# Mutating an antibody Fv against a UPF0033 protein

The starting design was an antibody Fv, a pair of heavy and light variable domains, set against a helix and neighbouring loops of a UPF0033 domain-containing protein from Chloroflexota. All structures and binding outcomes here were computed, not measured.

Target: MSPSPEPPIGETFASSLEICYEVLLYLSSRLARLKDGEALEYLSGDPSAEAKISAWCDARGYHLRACEPLPDGRWRFVIQKG

Starting design: VH: QVQLVQSGAEVKKPGSSVKVSCKASGYTLTKYASHWVRQAPGQGLEWIGYILPLVDDIEYNQKFKDKATITADESTNTAYMELSSLRSEDTAVYYCARLGAYDGYWGQGTLVTVSS VL: DIQMTQSPSTLSASVGDRVTITCSASSSVSNVHWYQQKPGKAPKLLIYTTSNLQSGVPARFSGSGSGTEFTLTISSLQPDDFATYYCHQLNDIPFTFGQGTKVEVK

Modelled complex:
């Protein structure tokens, strides 16, 4: 059985800001506006992004479809609401 | 080994407040969401809210937003919930829990009894 | 708010019976989690993410479902299984529980 394909990306958000409450509020508001089945692509410059986004998605019940480092030092997340 | 140990039972008068503690061991509390859940006598489970300190994320069930205040103390690895303006209908067992996609660790519960 | 409705509210059963508990969500959820609770004790996680058996939980427990309909099954009820069972969703805040299903001795 092959892995599930990534869902269609409804929006991409890139930011060098440290992940804090304000960034997470923005992510959740954008996730809420996506069509059913779409995902948010988040490109993060926060060096601690993996731990923060993984914990946040776990706490919020978001499905983290991708979590990978990029060659430029950022992290790429594909986040799907529920 | 993950363990959550809560403060002891409380008997309170209407109008007062109570602060329940939940000390975590076996993991760093601030890296995981700490949830609070209540169970009134003979009733089911009601989700109150959570705190994820790593990212300053605190959320409440709207039913409890003016009743409960959830905090955490990183230095003692302890989560807290304060209930204000207590009424008899607030009588319940209050649980802290680490709940996630793969986890379900619960404290032993704290009975709060509100009576004249 | 996503309402989680369990059926039945109370179930009388005998040791050896196949027990099925359903959980209906008022709108689609990705997964549910199942908890067992005995009197005077905290809930215990049985099934996470709809169908995954938690470590140390007997294989007679299983879960299935998707969308709005989810099921917990006990293939052959044992004396230790008389308890109250709750489904729980982590899809949308507030993270609601079902009202519970009490499995009691027939």
């Amino acid at each position: 059985m092959s892995p599930s394909p990534e869902p269609p990306i409804g929006e991409t958000f890139a930011s060098s800001l440290e992940i804090c409450y304000e960034v997470l509020l923005y992510l959740s508001s954008r996730l809420a506006r996506l069509k059913d089945g779409e995902a948010l692509e988040y490109l993060s410059g926060d060096p601690s992004a993996e731990a923060k986004i993984s914990a946040w998605c776990d706490a919020r019940g978001y499905h983290l479809r991708a979590c990978e480092p990029l060659p430029d030092g950022r992290w790429r997340f594909v986040i799907q609401k529920g | 080994q993950v363990q959550l140990v809560q403060s002891g039972a409380e008997v309170k008068k209407p109008g007062s407040s109570v602060k329940v503690s939940c000390k975590a061991s076996g993991y760093t509390l601030t890296k995981y969401a700490s949830h609070w859940v209540r169970q009134a006598p003979g009733q089911g489970l009601e989700w109150i809210g959570y705190i994820l300190p790593l990212v300053d994320d605190i959320e409440y069930n709207q039913k409890f937003k003016d009743k409960a205040t959830i905090t955490a103390d990183e230095s003692t690895n302890t989560a807290y919930m304060e209930l204000s303006s207590l009424r008899s209908e607030d009588t319940a067992v209050y649980y802290c829990a680490r709940l996630g996609a793969y986890d379900g660790y619960w404290g032993q519960g704290t009975l709060v009894t509100v009576s004249s | 708010d996503i309402q989680m409705t369990q059926s039945p509210s109370t179930l009388s059963a005998s040791v050896g019976d196949r027990v099925t508990i359903t959980c209906s969500a008022s709108s689609s959820v990705s997964n549910v989690h199942w908890y067992q609770q005995k009197p005077g004790k905290a809930p215990k996680l049985l099934i996470y993410t709809t169908s995954n058996l938690q470590s140390g939980v007997p294989a007679r427990f299983s879960g299935s479902g998707s969308g709005t309909e989810f099921t917990l099954t006990i293939s052959s009820l044992q004396p230790d299984d008389f308890a109250t069972y709750y489904c729980h969703q982590l899809n949308d805040i507030p993270f609601t529980f079902g009202q519970g299903t009490k499995v009691e001795v027939k």

Numbering runs sequentially along each chain, and binder residues are labelled heavy or light.

Heavy Leu52, Leu54 and Val55 of CDR-H2 covered a patch formed by target Leu24, Lys52, Ala55 and Trp56. Target Arg60 lay against heavy Tyr50, light Ile93 and light Phe95, and formed salt bridges with heavy Asp57 and Glu59. In CDR-H3, the backbone of heavy Ala101 hydrogen-bonded to target Asp58, while light Asp92 paired with target Lys81.

## Trial 1: heavy L52T, D56H and G100S

With heavy L52T, D56H and G100S, the design was predicted to bind far more weakly than the start. Heavy Leu52 had rested on target Ala55 and Trp56, whereas heavy Asp56 and Gly100 only grazed the target. A smaller, polar threonine may cover that patch poorly, but the variant had no reliable pose to check.

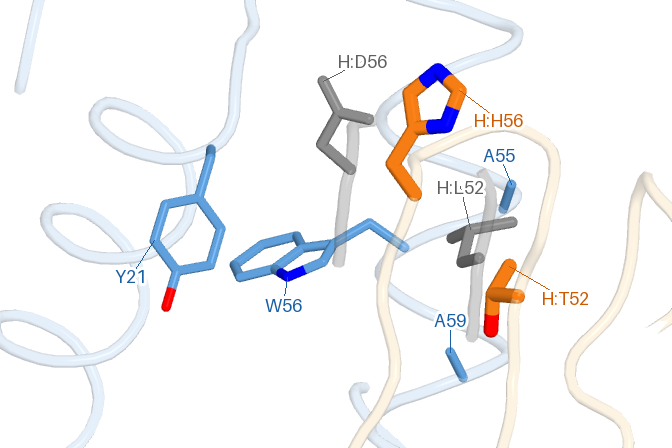
Heavy L52T and D56H near target Tyr21, Ala55 and Trp56, with old side chains gray, new ones orange and target residues blue. Only one of the repeated predictions is pictured each time, with dashes for its possible hydrogen bonds; the description keeps to bonds found in a majority of the models.

## Trial 2: heavy Y50R

Heavy Y50R scored far below the start. The tyrosine had packed against target Ala59 and Arg60 and hydrogen-bonded to the latter. No dependable pose emerged, plausibly because the mutation removed an aromatic surface and put a positive charge beside Arg60.

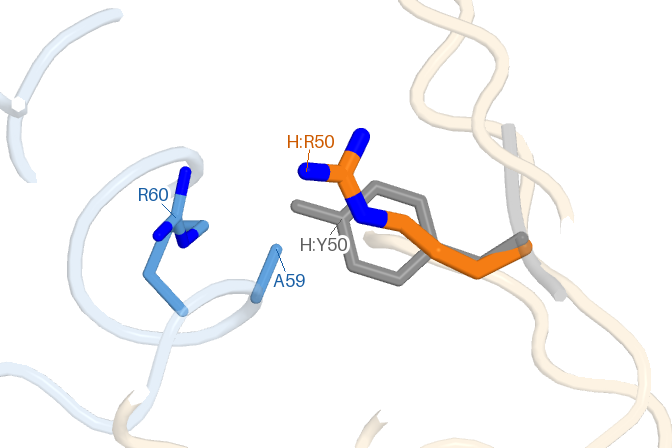
Heavy Y50R beside target Ala59 and Arg60.

## Trial 3: light L90Q

Light L90Q was expected to enhance affinity and became the running best. Leucine had only brushed target Arg60 and Gly61, but glutamine hydrogen-bonded to the backbone of target Ala59, suggesting that an amide suited this helix end. Meanwhile, heavy Asp57 lost its salt bridge to target Arg60 and settled against target Leu24.

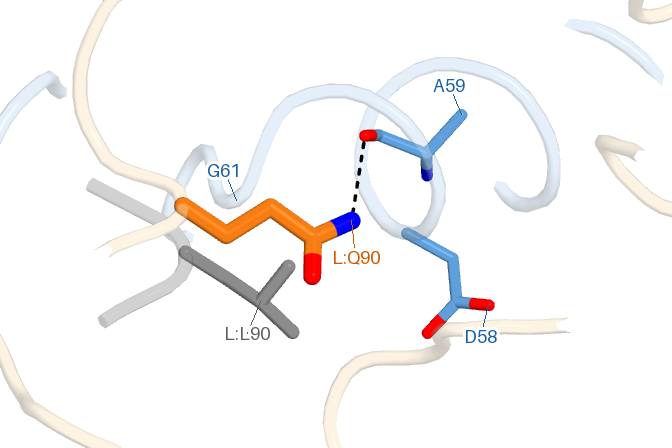
Light L90Q near target Asp58, Ala59 and Gly61.

## Trial 4: light D92Q

Light D92Q scored about level with the running best and was not kept. The salt bridge to target Lys81 disappeared without a lasting replacement, and heavy Asp57 left target Leu24. The charge pair apparently contributed little, as is common where water competes for both partners.

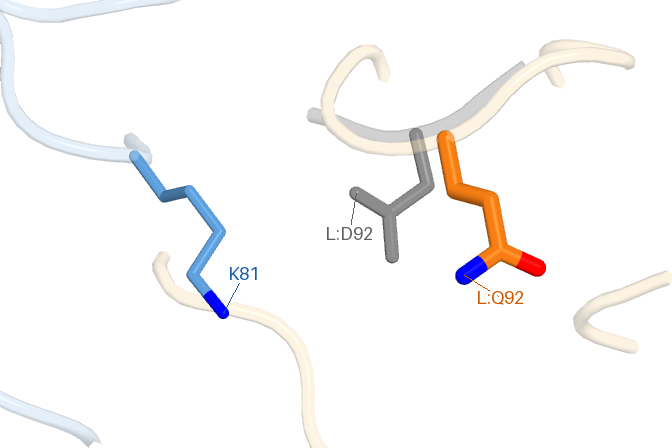
Light D92Q beside target Lys81.

## Trial 5: heavy D57E and A101T

Together, heavy D57E and A101T were predicted to bind more tightly, and both were carried forward. The longer heavy Glu57 gave up target Leu24, kept the hydrogen bond to target Trp56 and restored the salt bridge with target Arg60. Heavy Thr101 retained the backbone bond to target Asp58 and added one through its hydroxyl. Either mutation could explain the gain.

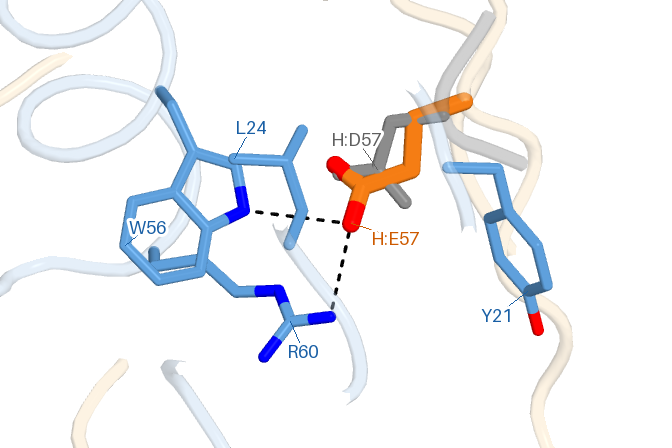
Heavy D57E among target Tyr21, Leu24, Trp56 and Arg60.

## Trial 6: heavy L52F, V55G and D56L

The combination of heavy L52F, V55G and D56L was far inferior by the score, and its pose was uncertain. Phenylalanine may have crowded target Ala55 and Trp56, while glycine removed the side chain that had covered target Leu24 and Lys52. Heavy Asp56 had hardly touched target Tyr21, leaving its role unclear.

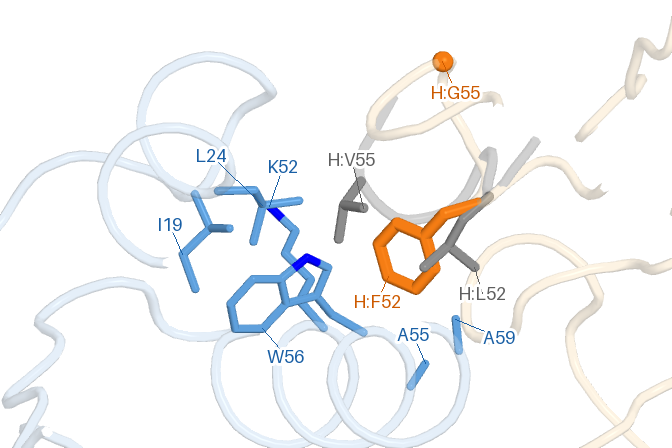
Heavy L52F and V55G near target Leu24, Lys52, Ala55 and Trp56.

## Trial 7: heavy V55L and E57L, light I93L

Heavy V55L and E57L with light I93L scored above the running best and replaced it. Heavy Leu55 reached target Trp56 as well as Leu24 and Lys52. Heavy Leu57 traded the glutamate's polar bonds for packing on target Tyr21, and light Leu93 stayed against target Arg60.

Heavy Thr101 now hydrogen-bonded to the backbone of target Cys57 and Tyr62 and touched Gly61. In exchange, heavy Tyr50 lost its hydrogen bond to target Arg60, heavy Leu52 left target Trp56, and heavy Leu54 left target Lys52. Broader nonpolar coverage and the threonine's new bonds may have outweighed these losses, though no mutation was tested alone.

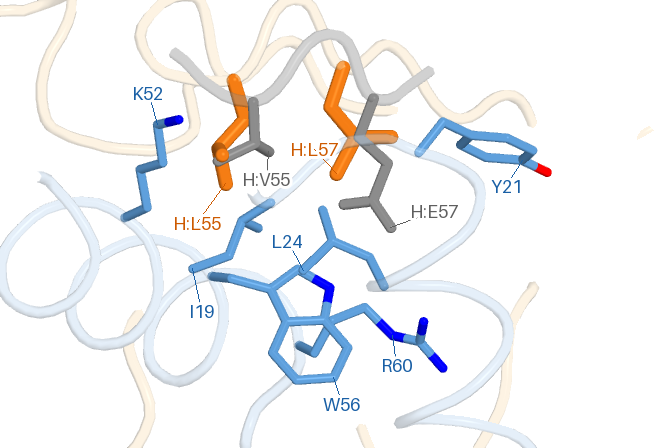
Heavy V55L and E57L among target Tyr21, Leu24, Lys52 and Trp56.

## Trial 8: heavy G100D, light F95L

Pairing heavy G100D with light F95L was expected to reduce affinity sharply. Heavy Gly100 had sat near target Asp58, which could repel an aspartate, and light Phe95 had offered target Arg60 a ring that leucine lacks. Without a trustworthy pose, both explanations remained tentative.

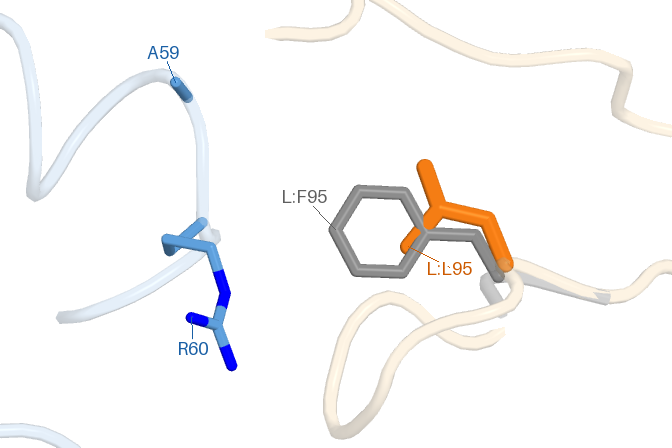
Light F95L, laid onto the earlier design's pose, near target Ala59 and Arg60.

## Trial 9: heavy L54I and L55P, light F95A

The variant carrying heavy L54I, heavy L55P and light F95A was predicted to bind much worse and found no convincing pose. Heavy Leu54 had touched target Ala51, and heavy Leu55 had spanned target Leu24, Lys52 and Trp56. Proline could shorten that reach and distort the loop, while alanine would leave target Arg60 less covered.

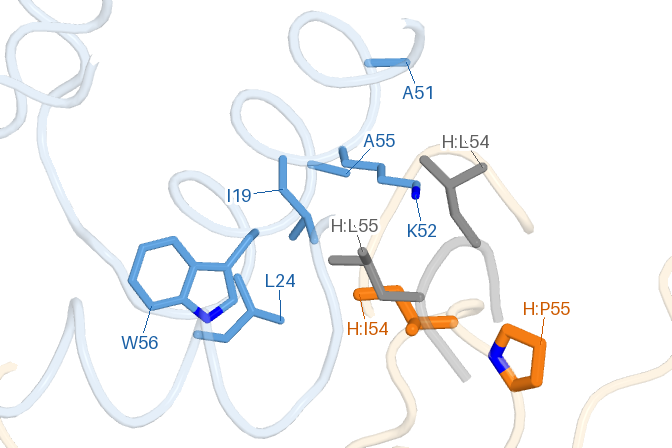
Heavy L54I and L55P, laid onto the earlier design's pose, near target Leu24, Ala51, Lys52 and Trp56.

## Trial 10: light S30Y, N31L and F95D

Light S30Y, N31L and F95D scored far below the running best. Light Tyr30 packed on target Asp36, Lys81 and Gly82, where serine had made little contact, and light Gln90 gained target Gly61. However, light Leu31 could only rest against target His63, losing the asparagine's hydrogen bond, and heavy Thr101 left that histidine. Light Asp95 made no steady contact, despite carrying the opposite charge to target Arg60. The added packing apparently could not compensate.

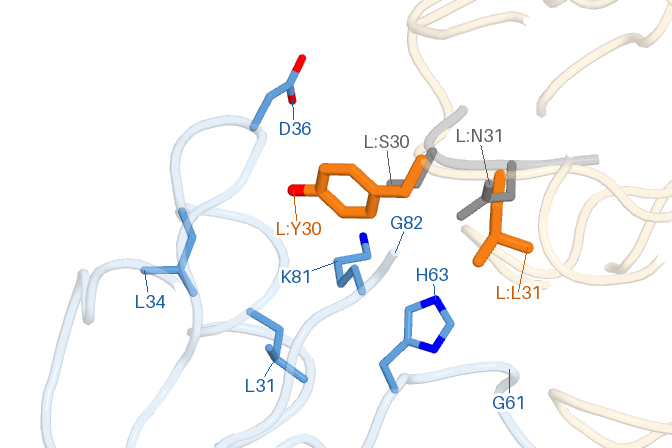
Light S30Y and N31L near target Asp36, His63, Lys81 and Gly82.

## Trial 11: heavy K31Y, A33L and E59I

Heavy K31Y, A33L and E59I yielded a design predicted to bind far more weakly, with no reliable placement. Heavy Ala33 had fitted against target Ala59, where leucine may have been too large. Heavy Lys31 and Glu59 had only skimmed target Ala55 and Tyr21, respectively, so their contacts explained little.

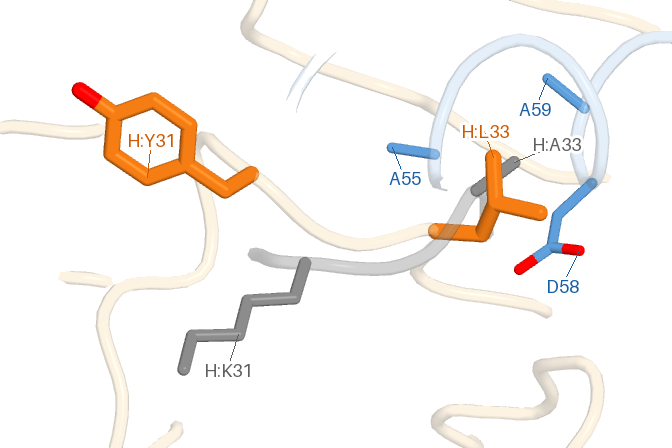
Heavy A33L and K31Y near target Ala55, Asp58 and Ala59.

## Trial 12: heavy L57R, light N91Y and F95M

By the score, heavy L57R with light N91Y and F95M was greatly inferior. Heavy Arg57 still lay on target Tyr21, while light Tyr91 and Ser30 gained packing on target Lys81 and Gly82, respectively. But light Met95 merely grazed target Ala59, heavy Tyr50 parted from target Arg60, and heavy Thr101 lost target His63. Stripping both aromatic partners from Arg60 was a plausible cause.

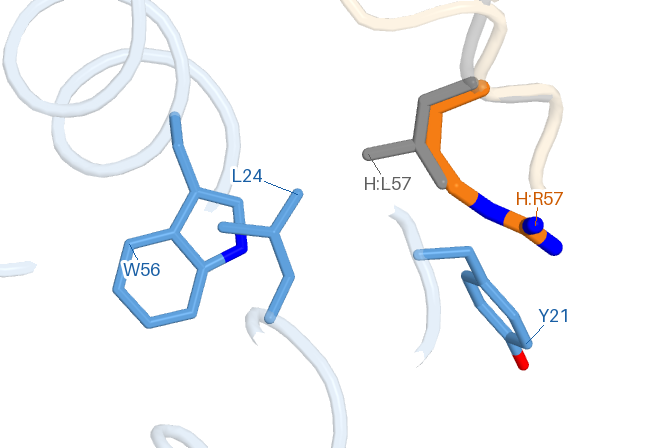
Heavy L57R near target Tyr21, Leu24 and Trp56.

## Trial 13: heavy G100Q and T101W

Heavy G100Q and T101W were predicted to bind far worse. The pose shifted, bringing heavy Gln100 to target Tyr21 and Glu22, and heavy Trp101 to target Tyr21 and Leu24. The threonine's hydrogen bonds vanished, as did the contacts of heavy Tyr102 with target His63 and heavy Leu54 with target Ala51. The original site probably lacked room for the enlarged loop.

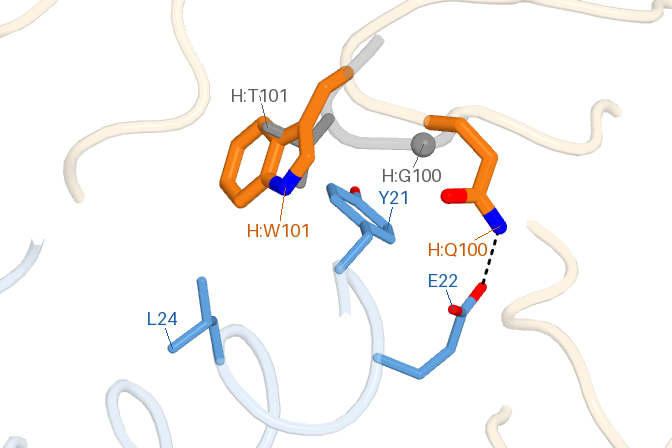
Heavy T101W and G100Q near target Tyr21, Glu22 and Leu24, with the old binder laid onto the new pose.

## Trial 14: heavy Y32W and Y50R

Combining heavy Y32W and Y50R was expected to reduce affinity greatly, and left the pose unresolved. Heavy Tyr32 had scarcely met target Asp58, whereas heavy Tyr50 had packed on target Ala59 and Arg60. Given trial 2, the arginine alone could account for the drop.

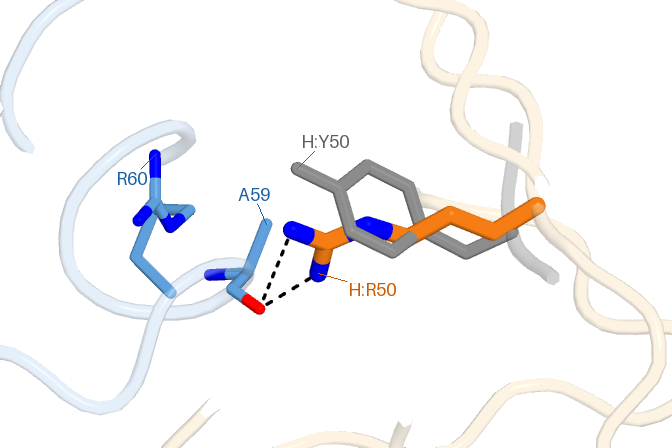
Heavy Y50R next to target Ala59 and Arg60.

## Trial 15: heavy L55D

On its own, heavy L55D scored far below the running best and gave no credible pose. Leucine had covered target Leu24, Lys52 and Trp56. Aspartate might in principle pair with the lysine, but the result suggested that this patch needed nonpolar contact.

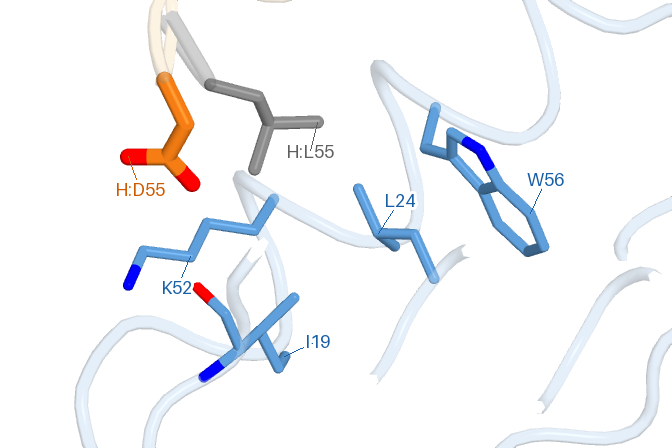
Heavy L55D, laid onto the earlier design's pose, near target Leu24, Lys52 and Trp56.

## The final design and what the target wants

The overall best came from trial 7, carrying heavy V55L, D57L and A101T with light L90Q and I93L. It was predicted to bind far more tightly than the start, with a confidently modelled interface.

Final design: VH: QVQLVQSGAEVKKPGSSVKVSCKASGYTLTKYASHWVRQAPGQGLEWIGYILPLLDLIEYNQKFKDKATITADESTNTAYMELSSLRSEDTAVYYCARLGTYDGYWGQGTLVTVSS VL: DIQMTQSPSTLSASVGDRVTITCSASSSVSNVHWYQQKPGKAPKLLIYTTSNLQSGVPARFSGSGSGTEFTLTISSLQPDDFATYYCHQQNDLPFTFGQGTKVEVK

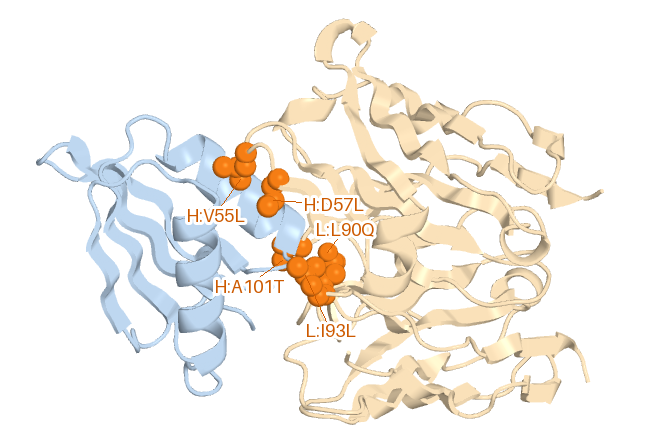
The final complex, with the target pale blue, the binder pale orange and side chains that differ from the start as orange spheres.

The predictions favored leucines at heavy 52, 54, 55 and 57, spread over target Tyr21, Leu24, Ala51, Lys52, Ala55 and Trp56. They favored aromatic heavy Tyr50 and light Phe95 around target Arg60, with a small heavy Ala33 facing target Ala59. Compact polar groups suited the helix end and following strand: light Gln90 and heavy Thr101 found target backbone, while light Asn31 and heavy Tyr102 hydrogen-bonded to target His63. The salt bridges from heavy 57 and light 92 appeared dispensable.

The clearest things to avoid, each tested alone, were arginine at heavy 50 and aspartate at heavy 55. Replacing heavy Leu52, heavy Gly100 or light Phe95, or adding bulk at heavy 33 or 101, was also disfavored, though only ever in combination with other mutations.